# Editing a nanobody against a STAS domain protein

A tyrosine on a helix, with acidic residues to either side, marks the binding site on the target, a STAS domain-containing protein from a Xanthomonadales bacterium. All structures and binding effects here are computed estimates, untested by experiment.

Target sequence: MTPMLIDRRADGTTVLILIGRLDAETCTELERQLDQVLADRPKAVAFDLKRVEYISSAGVRLILKARNYMAKLGRRVVAANASAQVKRVFAAVQNLAVDQLFDNDAELDAYLALLQQDDGDATIQPG

Starting nanobody: DVQLVESGGGLVQPGGSLRLSCAASESISSIKYMAWYRQGPGEQRELVAVINKGGRTVYADSVKGRFTISRDNAKNMVYLLMSNLRPEDTAVYYCNRFSEGPWGQGTQVTVSS

Folding the sequences together gives this model.
């Protein structure tokens, strides 16, 4: 069973650390855990894929489910630290499963810091 | 594809300053994030600084307070002003669209004691 580690940050970002294989065999339990996280309505979700060994189409659909849910809230889903093999799977689906795919923790952290600024600055509130 | 060409590198003594330039072949005014990266000898490329469309910035801890990223949308330029340079800042510096696109050839910065 592939565990999901959940890091709920004080700024409302939730980092989901996935470990092992994301395939049809493991994704049923991962989906249950993901649904519980999404019910909290996080301000942003980031998948840390550093420890992901393999991802199938079932794994990609799981991540896309998160993206679709968060998009309805006007919020983003990103991923980081994917291996070369996992990156090839994401590229095969035009990187549409996430809003952005980062190479490392430093890029992810910079994006999330700017995303909080963008949400405050980039949105012109209607009067 | 936007072509990005880095320049302004060179040899500088510790404590010195340099300004790197990144010229874009197309308008950058709609590009949400522009970034500088660097890669030292035998090392992986690392993020140095990011600037968003509105001019907000984030820096790597190792350069915070010493480096300033800026953008000039009218000239299609992105800059990195480097101050108080240290030998560990020696690297090839690259400009890129944050986490996207092909890499240019970069510009070499060498800080020699």
């Amino acid at each position: 069973m592939t565990p999901m580690l959940i890091d709920r940050r004080a700024d409302g970002t939730t980092v989901l650390i996935l470990i092992g294989r994301l395939d049809a065999e493991t994704c049923t339990e991962l989906e249950r855990q993901l649904d519980q996280v999404l019910a909290d309505r996080p301000k942003a979700v980031a998948f840390d894929l550093k420890r992901v060994e393999y991802i199938s189409s079932a794994g990609v659909r799981l991540i896309l489910k998160a993206r679709n849910y968060m998009a309805k809230l006007g919020r983003r889903v990103v991923a980081a630290n994917a291996s070369a093999q996992v990156k090839r799977v994401f590229a095969a689906v035009q990187n549409l499963a996430v809003d952005q795919l980062f190479d490392n923790d430093a890029e992810l952290d910079a994006y999330l810091a700017l995303l909080q600024q963008d949400d405050g600055d980039a949105t012109i509130q209607p009067g | 594809d936007v072509q990005l060409v880095e320049s302004g590198g060179g040899l500088v003594q510790p404590g010195g300053s340099l300004r790197l330039s990144c010229a874009a072949s197309e308008s950058i005014s709609s590009i949400k994030y522009m970034a500088w990266y660097r890669q030292g000898p035998g090392e992986q490329r690392e993020l140095v600084a990011v600037i968003n469309k509105g001019g907000r910035t984030v820096y790597a801890d190792s350069v915070k307070g010493r480096f300033t990223i800026s953008r000039d949308n009218a000239k299609n330029m992105v800059y990195l002003l480097m101050s108080n340079l240290r030998p560990e800042d020696t690297a090839v510096y690259y400009c890129n669209r944050f986490s996207e696109g092909p890499w240019g050839q970069g510009t070499q910065v060498t800080v020699s004691s």

Numbering runs sequentially along each chain. At the start, the binder's Tyr33 (CDR1), Val50 and Val58 (CDR2) and Phe98 (CDR3) cover the target's Phe102, Ala110, Tyr111 and Leu114. The binder's Tyr37 (framework) and Ser99 (CDR3) hydrogen-bond to target Glu107, while its Lys32, Tyr33 and Asn52 engage target Asp118.

Mutant 1. Do R56W and S99D together improve predicted affinity over the starting design? Result: No, predicted affinity drops sharply. The binder's Arg56, in CDR2, lies against target Gln117, and its Ser99 hydrogen-bonds to target Glu107. The mutant has no reliable pose. An aspartate beside that glutamate could be repelled, though the bulky tryptophan may also contribute.

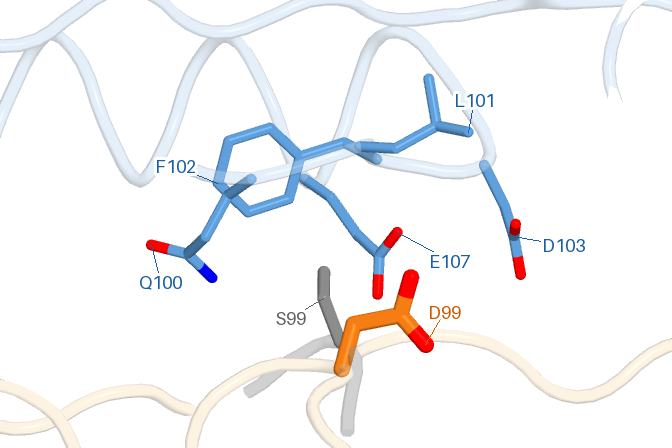
S99D near target Phe102, Asp103 and Glu107, with the old side chain gray, the new one orange and target residues blue. Here and below, any dashes link polar atoms that lie close in one sampled model; a bond that most other predictions lack is treated as absent in the text.

Mutant 2. Do Y33F and F98A bring about stronger modelled binding than the starting design's? Result: No, modelled binding weakens greatly, and the complex cannot be placed with confidence. The binder's Phe98 ordinarily rests against target Phe102, Glu107, Ala110 and Tyr111. Alanine would probably leave a gap there, while Y33F removes the hydroxyl that bonds to target Asp118.

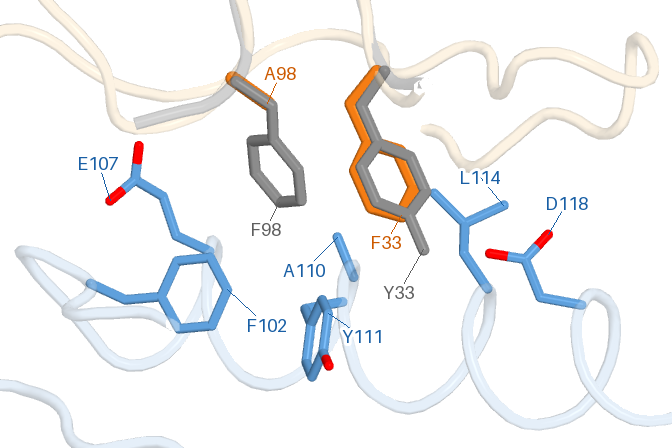
Y33F and F98A, overlaid on the earlier pose, near target Phe102, Tyr111, Leu114 and Asp118.

Mutant 3. Does the Y33R, S99R, E100A mutant gain or lose predicted affinity? Result: It loses a great deal, and no dependable pose emerges. Arginines replace both the ring covering target Tyr111 and Leu114 and the small partner of target Glu107; the binder's Glu100 only grazed target Gln100. Long charged side chains may fit this largely nonpolar patch poorly, despite the acids nearby.

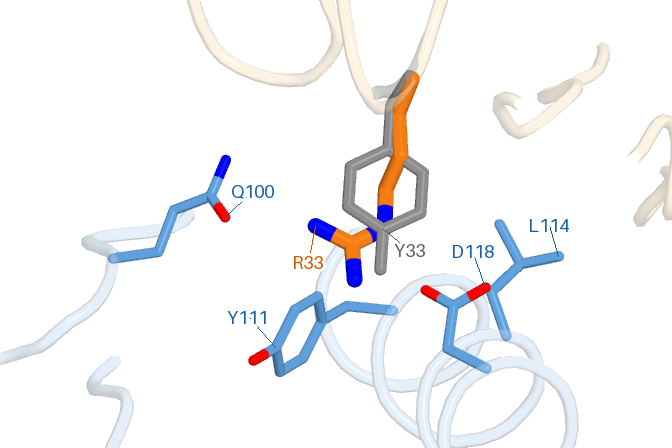
Y33R, overlaid on the earlier pose, near target Tyr111, Leu114 and Asp118.

Mutant 4. In what direction, if any, would Y33F with S99N move predicted binding? Result: Upward, making this the best design so far. The binder's Phe33 gives up the hydrogen bond to target Asp118 but still covers Tyr111 and Leu114. Its Asn99 hydrogen-bonds to both target Asp103 and Glu107 and lies against the latter, whereas serine reached only Glu107. The longer neutral amide plausibly suits this acidic pair. Since Y33F is tolerated here, F98A becomes the likelier cause of mutant 2's loss.

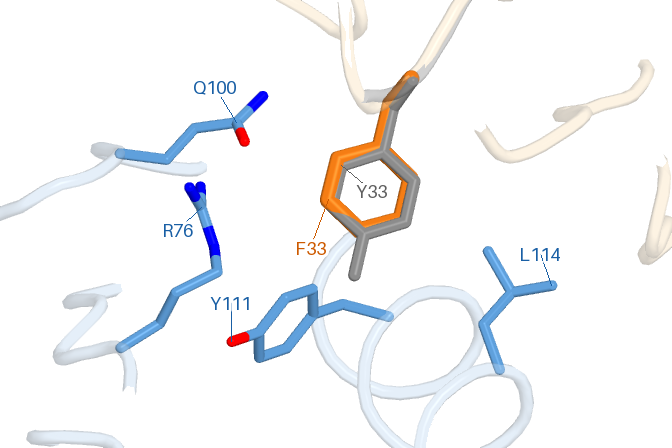
Y33F, with the old binder overlaid on the new pose, near target Tyr111 and Leu114.

Mutant 5. True or false: R56S with R97S would cost the best design so far some predicted binding. Result: True, predicted binding is lost. The binder's Arg56 hydrogen-bonds to the backbone of target Gln117, and serine still bonds to and touches that residue. Binder position 97, in CDR3, only brushes target Gln100 either way. However, the binder's Asn99 loses its hold on target Glu107, suggesting an indirect disturbance of CDR3.

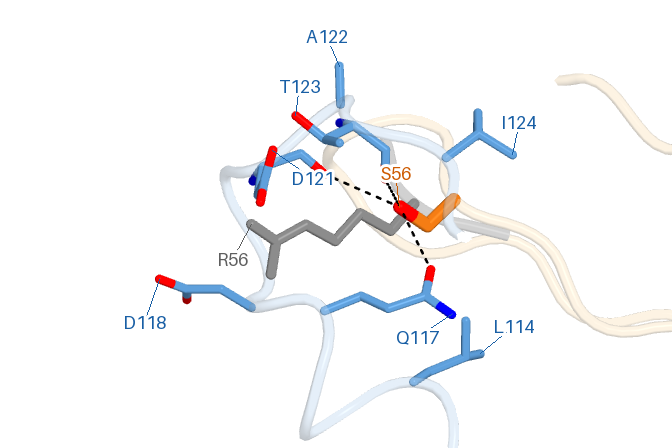
R56S near target Leu114, Gln117 and Asp118.

Mutant 6. Is the V50I, G55K, T57S mutant a predicted improvement over the best design so far? Result: No, it is a large step backward, with no trustworthy pose. Of these CDR2 residues, only Val50 sits firmly against the target, at Leu114. Isoleucine might crowd that contact, or replacing the flexible glycine might strain the loop.

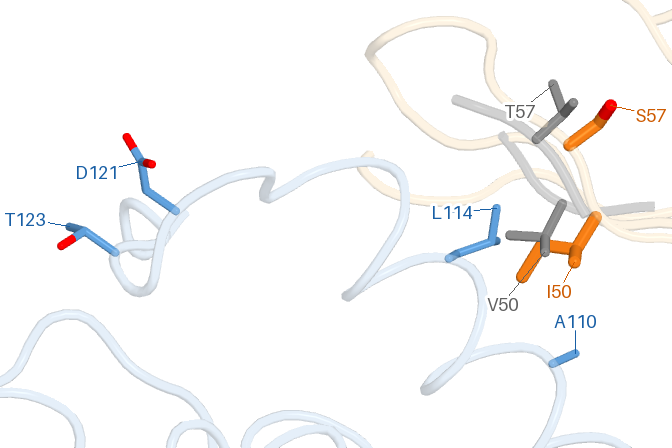
V50I and T57S near target Ala110 and Leu114.

Mutant 7. Would R56G and F98W improve this binder's predicted affinity? Result: No, predicted affinity falls steeply, and the pose is uncertain. Glycine removes the side chain that lies against target Gln117. Tryptophan may be too large for the space that the binder's Phe98 fills between target Phe102, Glu107 and Tyr111.

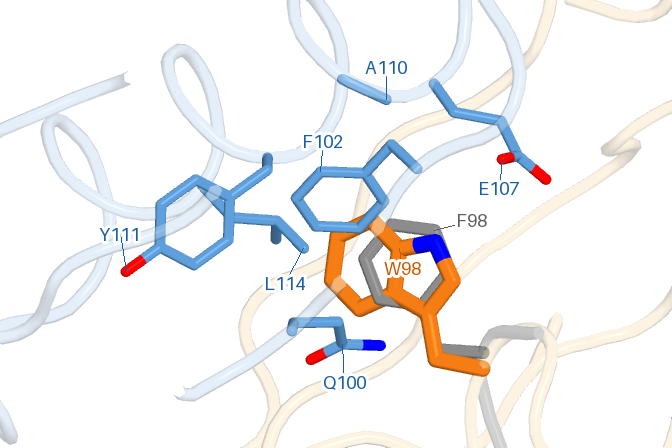
F98W near target Phe102, Glu107, Ala110 and Tyr111.

Mutant 8. Do R56N and N99S bring about stronger modelled binding than the best design so far? Result: No, modelled binding weakens. The binder's Asn56 touches target Gln117 but lacks arginine's hydrogen bond to its backbone. The restored Ser99 bonds to target Glu107 and touches Phe102, but misses Asp103. Either missing bond could matter.

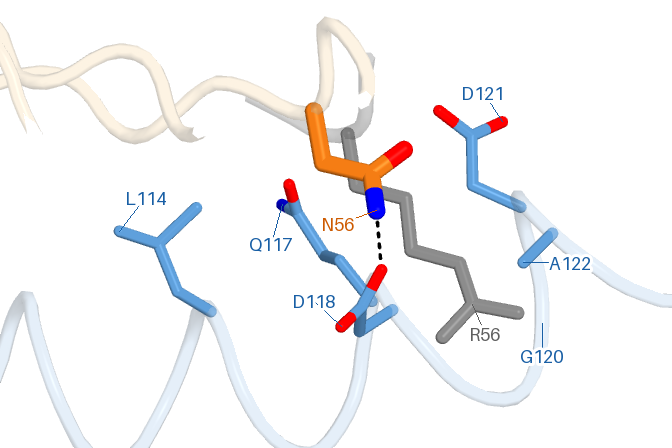
R56N near target Leu114, Gln117 and Asp118.

Mutant 9. Does the G55L, R56L mutant gain or lose predicted affinity? Result: Neither; predicted affinity is roughly conserved, and the edits are not kept. Binder position 55 makes no lasting contact as glycine or leucine. The binder's Leu56 stays against target Gln117 without the hydrogen bond, suggesting that nonpolar contact can substitute for it. Tolerance of G55L also weakens the idea that losing glycine alone explains mutant 6.

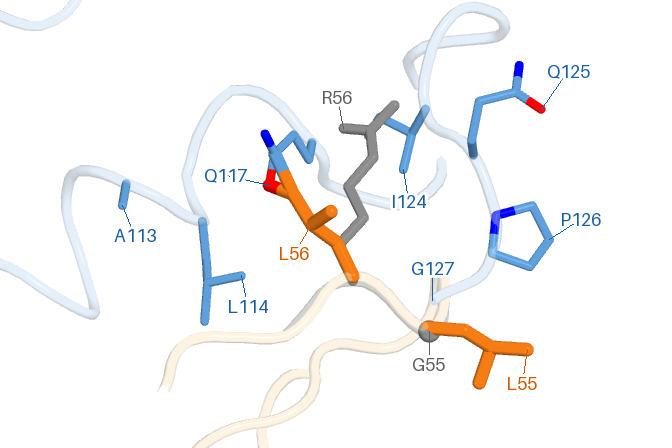
R56L and G55L, with the old binder overlaid on the new pose, near target Ala113, Leu114 and Gln117.

Mutant 10. Which way, if any, would K32N, F33T and F98L move predicted binding? Result: Downward. The binder's Asn32 removes a positive charge near target Arg76 but makes no stable contact. Its Thr33 loses target Tyr111 and scarcely reaches Leu114, while Leu98 keeps phenylalanine's neighbors but loses the backbone hydrogen bond to target Gln100. Elsewhere, the binder's Leu47 gains contact with target Ala106, and its Asn99 stops bonding to Glu107. Smaller side chains probably cover the patch less well than the two rings.

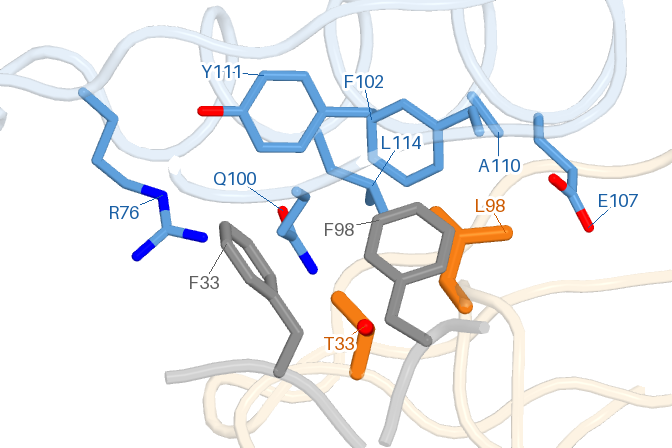
F98L and F33T near target Phe102, Glu107, Tyr111 and Leu114.

Mutant 11. True or false: K32W, F33W and R56T would cost the binder some predicted binding. Result: True, much of it is lost, and no convincing pose remains. Adjacent tryptophans in CDR1 may overcrowd the surface at target Tyr111 and Leu114, where phenylalanine fits. Threonine also lacks arginine's reach toward target Gln117, so the cause is unresolved.

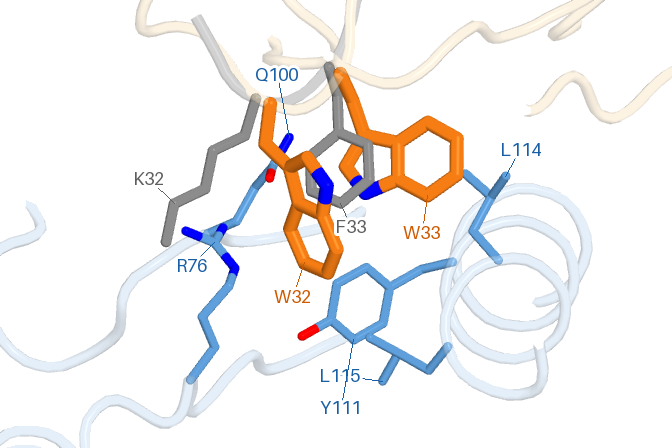
F33W and K32W, overlaid on the earlier pose, near target Arg76, Tyr111 and Leu114.

Mutant 12. Is the K53Y, E100R mutant a predicted improvement over the best design so far? Result: Yes, an improvement, and both edits are carried forward. In CDR2, Tyr53 rests on target Ile124, where lysine had no lasting contact. In CDR3, Arg100 hydrogen-bonds to the backbone of target Asp99 and touches Gly127, whereas glutamate only skimmed the target. These additions appear to outweigh placing a positive charge near target Arg76.

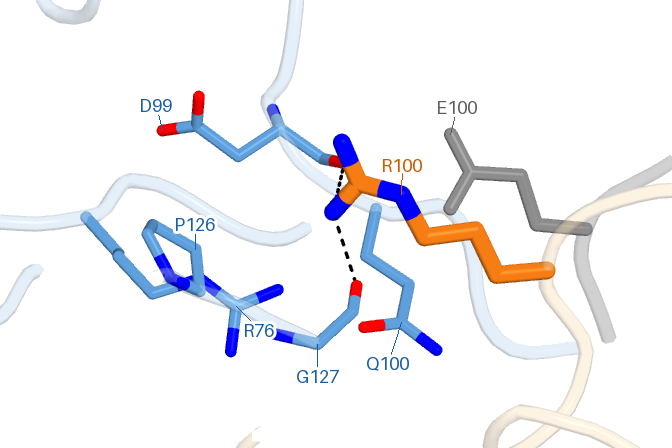
E100R near target Arg76, Asp99, Gln100 and Gly127.

Mutant 13. Would R56N and R100H improve predicted affinity over the best design so far? Result: No, predicted affinity drops markedly. The binder's Arg56 by now forms a salt bridge with target Asp118 as well as its hydrogen bond to Gln117; asparagine merely touches Gln117. The binder's His100 keeps none of arginine's contacts. Both replacements seem too short to maintain these links.

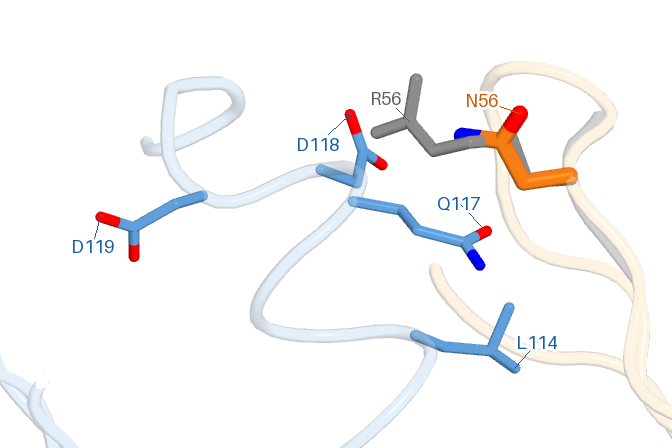
R56N near target Leu114, Gln117 and Asp118.

Mutant 14. Do S30G, K32M and R56I bring about stronger modelled binding than the best design so far? Result: Yes, stronger modelled binding results, and all three are kept. The binder's Ile56 trades arginine's polar bonds for contact across target Leu114, Gln117 and Asp118, and its Val58 gains target Ala113. In CDR1, Gly30 and Met32 barely reach the target's tail, giving up backbone hydrogen bonds to Gln125 and lysine's salt bridge to Asp118. Better nonpolar fit along the helix may outweigh those losses, though no edit is tested alone.

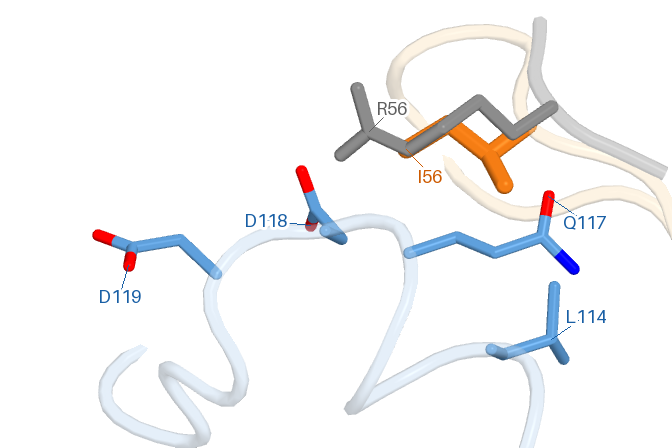
R56I near target Leu114, Gln117 and Asp118.

Mutant 15. Does the I31V, I56V mutant gain or lose predicted affinity? Result: It loses heavily. Binder position 31, in CDR1, has no steady target contact either way. The binder's Val56, one carbon smaller than isoleucine, keeps target Leu114 and Gln117 but loses Asp118, and its Arg100 is no longer close to target Arg76. These modest changes do not fully explain so large a drop.

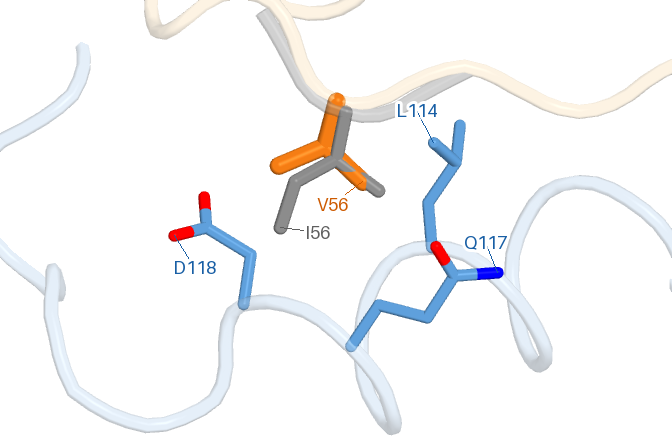
I56V near target Leu114, Gln117 and Asp118.

Mutant 16. In what direction, if any, would G30R and F98N move predicted binding? Result: Far downward, with no reliable pose. The binder's Gly30 hardly touches target Gly127, whereas its Phe98 lies against target Phe102, Glu107, Ala110 and Tyr111. A small polar amide probably cannot replace that ring, although the added arginine may contribute.

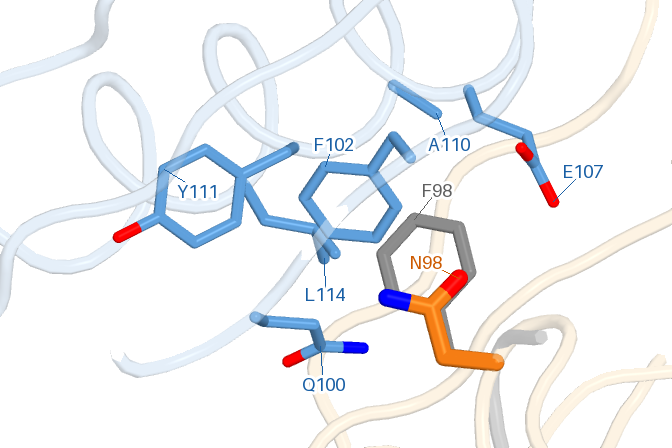
F98N, overlaid on the earlier pose, near target Phe102, Glu107, Ala110 and Tyr111.

The overall best is mutant 14, carrying S30G, K32M, Y33F, K53Y, R56I, S99N and E100R. It is predicted to bind far better than the start, with moderate confidence in the modelled interface.

Final nanobody: DVQLVESGGGLVQPGGSLRLSCAASESISGIMFMAWYRQGPGEQRELVAVINYGGITVYADSVKGRFTISRDNAKNMVYLLMSNLRPEDTAVYYCNRFNRGPWGQGTQVTVSS

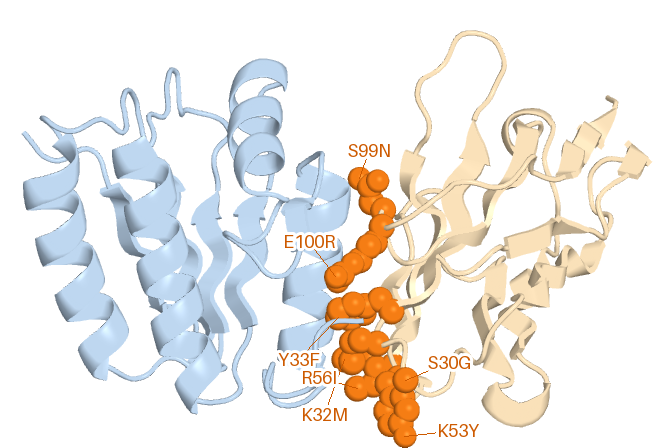
The final complex, with the target pale blue, the binder pale orange and side chains that differ from the start as orange spheres.

For this target, the predictions favor nonpolar cover of the helix with neutral hydrogen-bonding partners for its acids. Binder positions 33 and 98 fare best as phenylalanines around target Tyr111, while Val50, Ile56 and Val58 surround target Leu114. The binder's Tyr37 and Leu47 meet target Glu107, its Asn99 bridges Glu107 and Asp103, and its Asn52 bonds to Asp118. Binder Tyr53 and Arg100 arrive with a predicted gain, but their initial contacts do not clearly persist in the final model.

The predictions disfavor replacing binder Phe98, putting a charge at 99, using threonine, arginine or tryptophan at 33, and placing small residues at 56. Because every mutant combines edits, these preferences remain inferences.